Edits to a minibinder against a Nitratiruptor GGDEF domain-containing protein

The binder covers a largely helical surface of a GGDEF domain-containing protein from an unclassified Nitratiruptor, where acidic and polar side chains surround a few leucines. All structures and binding effects here come from computation, not experiment.

Target: MNSENFFQHVKASLEKEVKRFECIGSRYNMSYCILLIYHESQDDVSHLVLSNIRCADSFMKIDEHHYAVVFFSNREDSYSILSNKLMYSIESESKGKTSIGAACSNFEDNVVLAAVQNLLEAKSLDYNIIID

Starting binder: MSEIEKVVERIEAVLNSENVEEPAGQAELKELSERLQALVEEDLPEYADALKELGGLTDDPKQQAKAAMRFMKRVLARLQ

The predicted pose of the binder on its target:
Amino acid sequence: MNSENFFQHVKASLEKEVKRFECIGSRYNMSYCILLIYHESQDDVSHLVLSNIRCADSFMKIDEHHYAVVFFSNREDSYSILSNKLMYSIESESKGKTSIGAACSNFEDNVVLAAVQNLLEAKSLDYNIIID
Amino acid sequence: MSEIEKVVERIEAVLNSENVEEPAGQAELKELSERLQALVEEDLPEYADALKELGGLTDDPKQQAKAAMRFMKRVLARLQ
């Protein structure tokens, strides 16, 4: 799947949840973040992602190698802590490259686009990295 | 300062300017993104495909330029 088609697939997959988070965030003046996770192995790491997020956080498996988390940020400690925790959990249980692209609504007009861009950058490097 | 660094700095300046949403600012960002792509293809070809992929996700010159600038800043920092 080329990058344009991948972006459209992610956008479509997250559309309902992103609209929900935008609505709630606008009403309560809260920012939200998206973490996009790539894991190269055939292992389904959904359970590792789910065990590290909160009840209010939204999870989606996008395809065989891609996962998304959508969550409200409480500013500076939220997405960095969660993304590092997810990276560590996946690395501990499954072999293969993991890349994470993160973006938040307080810094980006188009959060999904920014998260995909950051994920593609992370994938372009030969090592595990979180790009935000 | 290399030509790539100059283009990256100019992109940042335009993105931070009050002109960024104006047609002229948008046109300049598009031209700078195209020039950056050409320079990277010439001088840092190993990064050219990733740069092109990032720019191809959107038609918005502001988003294209922002992504390209951020990527190349990280690349340049690693090369030092």

The 80-residue binder meets this surface with its third and fourth helices. Each mutant is made from, and compared with, the working design, meaning the best so far.

(1) R74L, in helix 4, is predicted to destabilize the complex. Leucine still touches the target's Ile131 but cannot keep arginine's salt bridge to Glu121, the likely cause of the loss. The starting binder remains the working design.

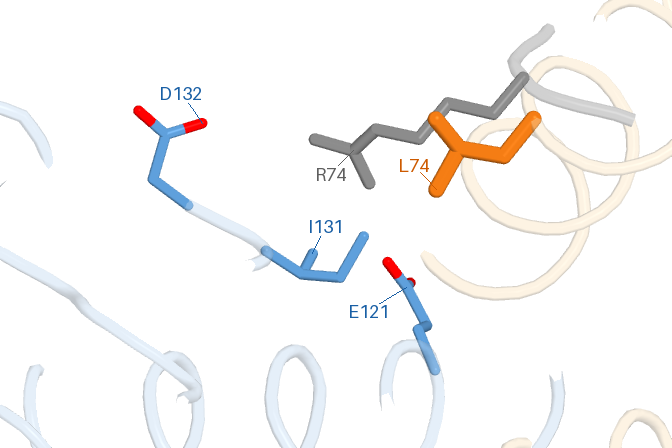
R74L near the target's Glu121, Ile131 and Asp132, with the old side chain gray, the new one orange and target residues blue. Here and below, any dashes link polar atoms that lie close in one sampled model; the description keeps to bonds found in a majority of the models.

(2) L54I, in helix 3, together with R74L scores level with the working design and is not kept. The salt bridge is again missing, while Ile54 touches the target's Glu121 as well as Gln117. Comparison with mutant 1 suggests that isoleucine offsets the loss, though Leu54 also reaches Glu121 there, so the reason is unclear.

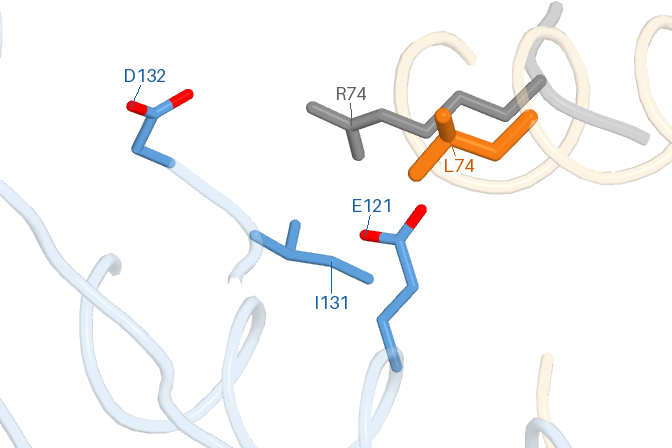
R74L with the target's Glu121, Ile131 and Asp132.

(3) L57Q with R74I is expected to hurt greatly, and the mutant cannot be placed reliably on the target. In helix 3, the binder's Leu57 rests against the target's Ser3, Leu113, Gln117 and Leu120. Glutamine may suit this partly hydrophobic patch poorly, but the charge at position 74 also disappears.

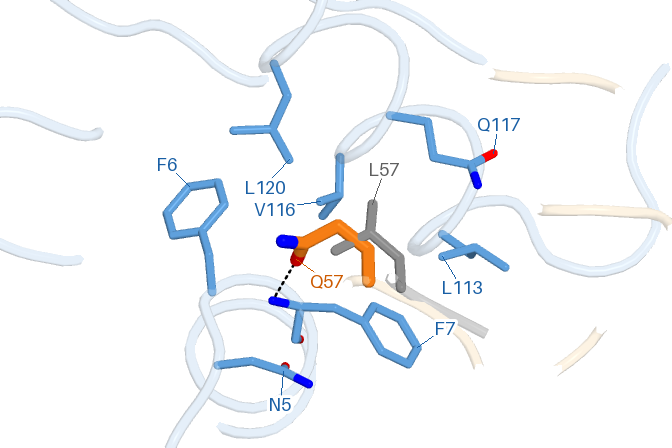
L57Q with the target's Phe7, Leu113, Gln117 and Leu120.

(4) L57I with R70Y, in helix 4, scores below the working design, with an uncertain binding position. Isoleucine branches closer to the backbone than leucine, and tyrosine cannot replace the salt bridge from the binder's Arg70 to the target's Glu108. Either could be responsible.

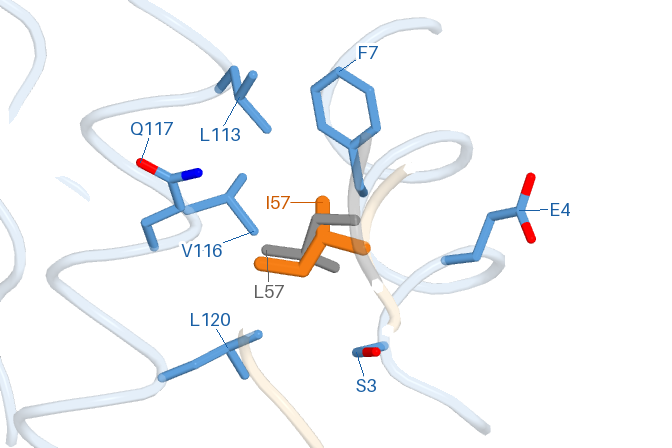
L57I with the target's Ser3, Leu113, Gln117 and Leu120.

(5) With F71I and R74M, both in helix 4, the modelled interaction gets much weaker, and no dependable arrangement emerges. Both original residues contact the target's Glu121. The mutant probably suffers from offering that carboxylate only hydrophobic replacements.

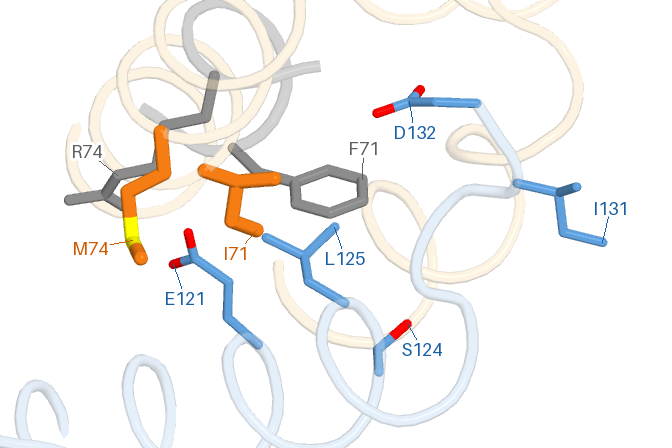
F71I and R74M with the target's Glu121, Leu125 and Ile131.

(6) L54A is predicted to destabilize the complex severely, leaving its geometry in doubt. The binder's Leu54 lies against the target's Gln117, which alanine may be too short to reach. As a lone edit, it suggests that this position needs bulk.

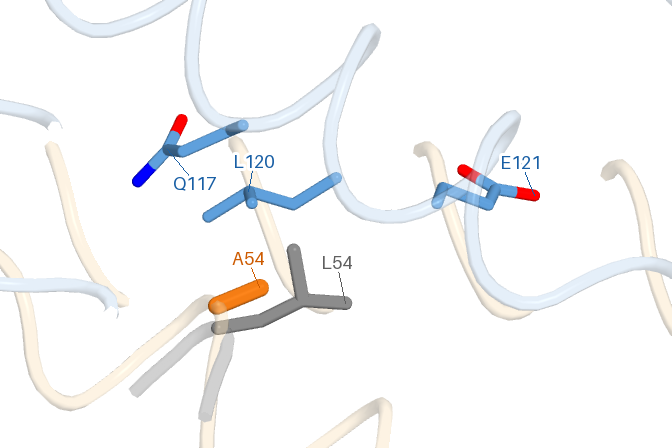
L54A with the target's Gln117, Leu120 and Glu121.

(7) The mutant carrying L54R and L57I is expected to be a far weaker binder and has no convincing placement. Both helix 3 leucines that touch the target's Gln117 are replaced. A long, charged arginine may fit badly here, but its effect cannot be separated from isoleucine's.

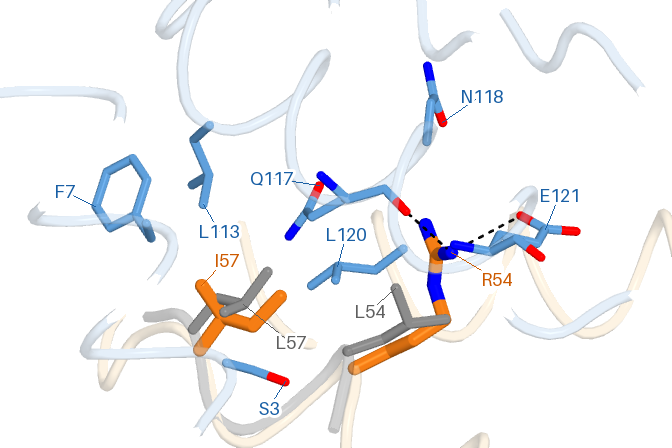
L54R and L57I with the target's Leu113, Gln117, Leu120 and Glu121.

(8) E53N, in helix 3, with R78W, in helix 4, is expected to hurt. The binder's Glu53 hydrogen-bonds to the target's Ser3 and touches Leu120, whereas the shorter asparagine retains only a backbone hydrogen bond to Ser3. Tryptophan trades arginine's contact with the target's Leu125 for Tyr127. The working design is still the starting binder.

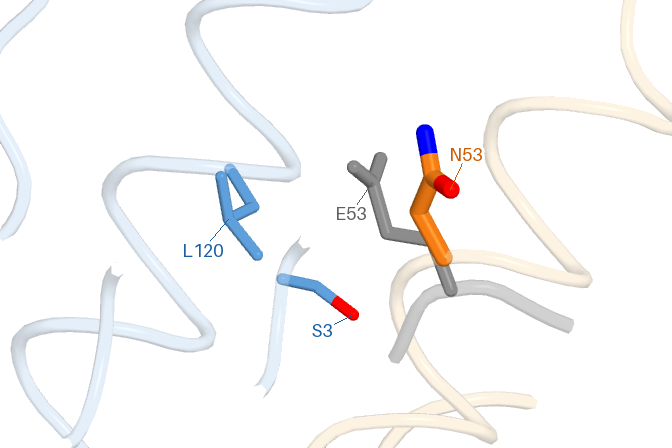
E53N with the target's Ser3 and Leu120.

(9) A67Q with F71N, both in helix 4, is predicted to stabilize the complex. Gln67 touches the target's Gln117 as alanine did, while Asn71 gives Glu121 a hydrogen bond that phenylalanine cannot. The binder's Leu54 also gains a backbone hydrogen bond to Gln117. An amide plausibly suits the carboxylate better than a ring does, although neither edit is tested alone. Both enter the working design.

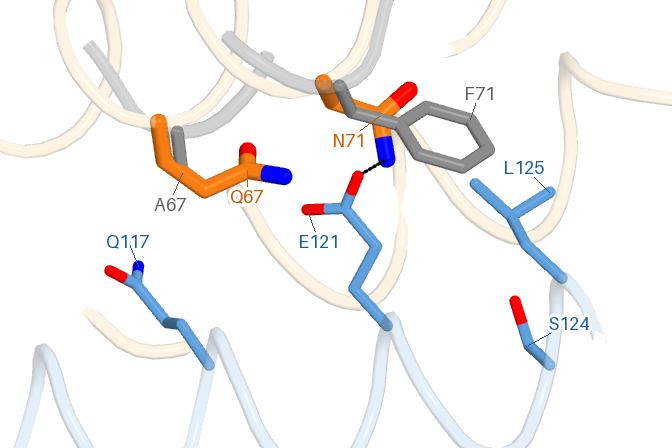
A67Q and F71N with the target's Gln117 and Glu121.

(10) L57E with Q63K, in helix 4, scores far below the new working design, and its placement is unreliable. The binder's Leu57 now touches the target's Ser3, Glu4 and Leu113, and Gln63 also touches Leu113. The edits put charges beside that leucine, and Glu57 may repel Glu4.

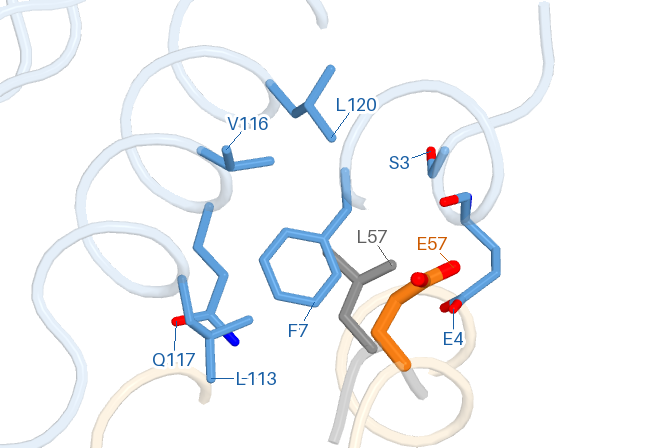
L57E, laid onto the earlier design's pose, with the target's Ser3, Glu4 and Leu113.

(11) E53D with R78L makes the modelled interaction much weaker, with no clear binding position. Aspartate may be too short for glutamate's hydrogen bond to the target's Ser3. Leucine cannot supply the hydrogen bond that Arg78 now makes to the backbone of the target's Leu125.

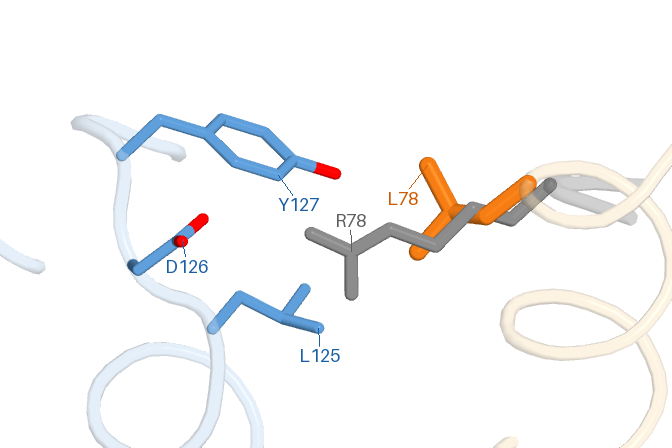
R78L with the target's Leu125, Asp126 and Tyr127.

(12) R70E is expected to hurt badly, and the complex cannot be modelled with confidence. The binder's Arg70 forms salt bridges with the target's Glu108 and Asp132, so reversing its charge probably turns attraction into repulsion.

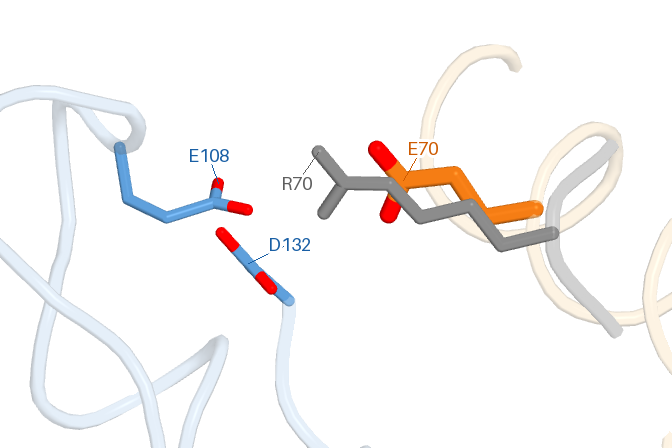
R70E with the target's Glu108 and Asp132.

(13) L57R with Q67H is predicted to destabilize the complex strongly, leaving the orientation unresolved. Arginine brings length and charge beside the target's Leu113, and histidine sets a rigid ring against Gln117. Crowding at either site is plausible.

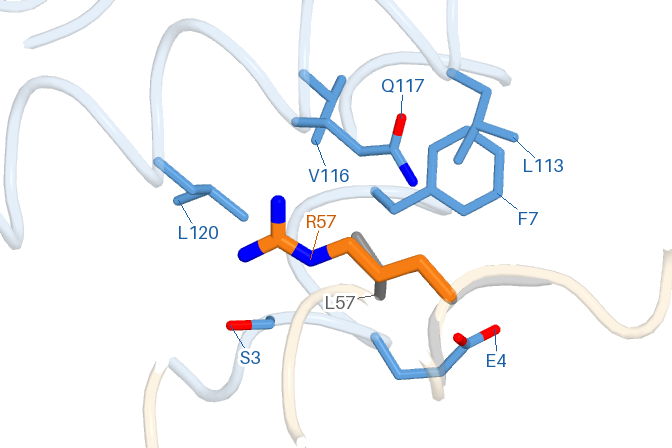
L57R, laid onto the earlier design's pose, with the target's Glu4, Leu113 and Gln117.

(14) L57T with Q67A scores above the working design. Thr57 gives up leucine's contacts with the target's Glu4 and Leu113, but hydrogen-bonds to Gln117 and, through its backbone, to Ser3. The binder's Glu53 and Gly56 gain backbone hydrogen bonds to Ser3, while the restored Ala67 still touches Gln117. A small polar residue may let helix 3 settle closer, though the credit belongs to the pair. The working design now carries Thr57 and Asn71.

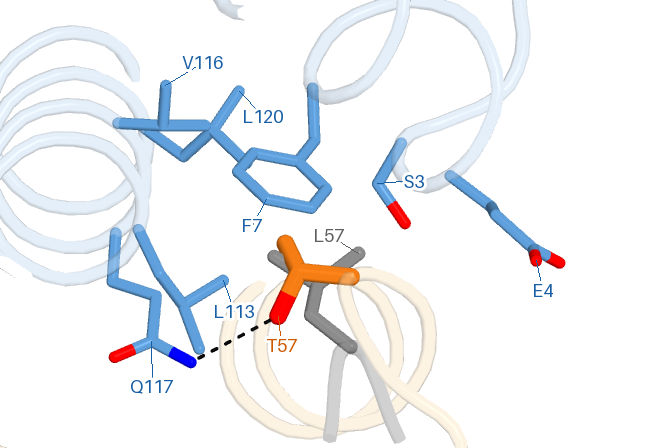
L57T with the target's Ser3, Glu4, Leu113 and Gln117.

(15) With R70G, the design is expected to be a much weaker binder, and its placement becomes doubtful. Glycine removes the salt bridge to the target's Glu108 and may loosen helix 4. Together with mutant 12, this suggests that arginine contributes more than the mere absence of repulsion.

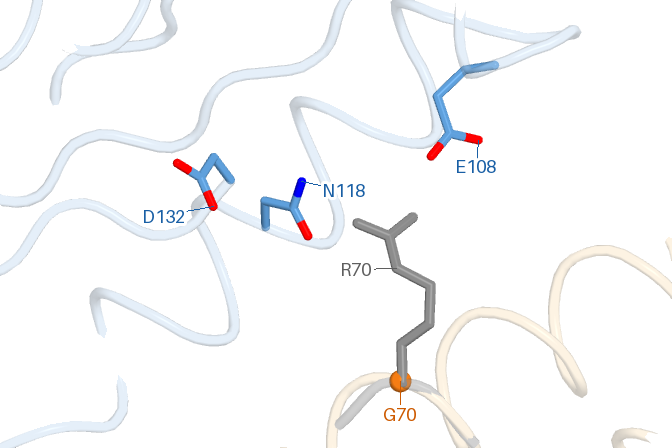
R70G, laid onto the earlier design's pose, with the target's Glu108, Asn118 and Asp132.

(16) A50L, in helix 3, is expected to help. Alanine only grazes the target's Ser124, whereas leucine rests against both Ser124 and Glu121, apparently filling spare room. Elsewhere, the binder's Lys62 gains a salt bridge to Asp109 and Arg70 a hydrogen bond to Gln117, while Arg74 loses touch with Ile131. Leu50 joins the working design.

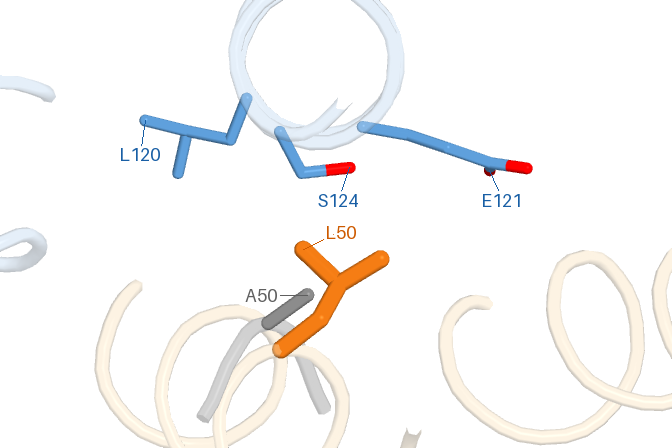
A50L with the target's Leu120, Glu121 and Ser124.

(17) E53L with R74K scores far below the working design and yields no trustworthy arrangement. The binder's Glu53 touches the target's Leu120 and bonds to Ser3 through its backbone, both of which leucine could in principle do. Lysine keeps the charge facing Glu121 but has less reach than arginine. The contacts do not explain so large a loss.

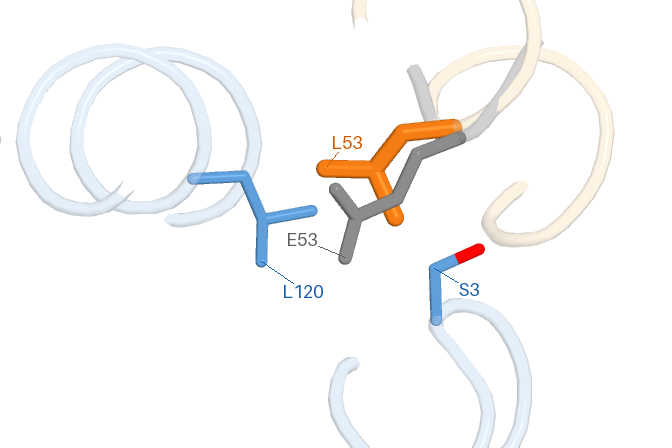
E53L, laid onto the earlier design's pose, with the target's Ser3 and Leu120.

The best design, from mutant 16, carries A50L, L57T and F71N. It is expected to be a far stronger binder than the start, and its interface is modelled with confidence.

Final binder: MSEIEKVVERIEAVLNSENVEEPAGQAELKELSERLQALVEEDLPEYADLLKELGGTTDDPKQQAKAAMRNMKRVLARLQ

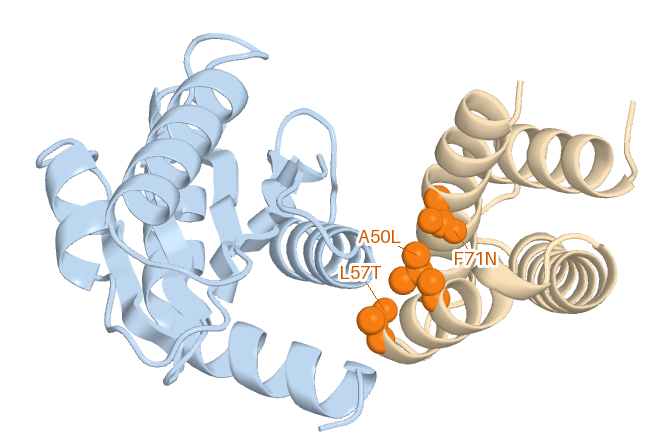
The final complex, with the target pale blue, the binder pale orange and side chains that differ from the start as orange spheres.

On helix 4, the predictions favor positive charges facing the target's acids: Arg70 and Lys66 at Glu108, Lys62 at Asp109, and Arg74 at Glu121, where Asn71 adds a hydrogen bond. On helix 3, they favor hydrophobic bulk at binder positions 50 and 54, against the target's Ser124, Glu121 and Gln117. They also favor a small polar residue, threonine, at position 57, bonding to Gln117 while the nearby backbone engages Ser3.

The clearest things to avoid are reversing or removing the charge at binder position 70, shrinking position 54 to alanine, and losing the salt bridge at position 74 without compensation. Long polar or charged residues at position 57 and replacements for Glu53 also fare poorly in the predictions, although they are tested only alongside other edits.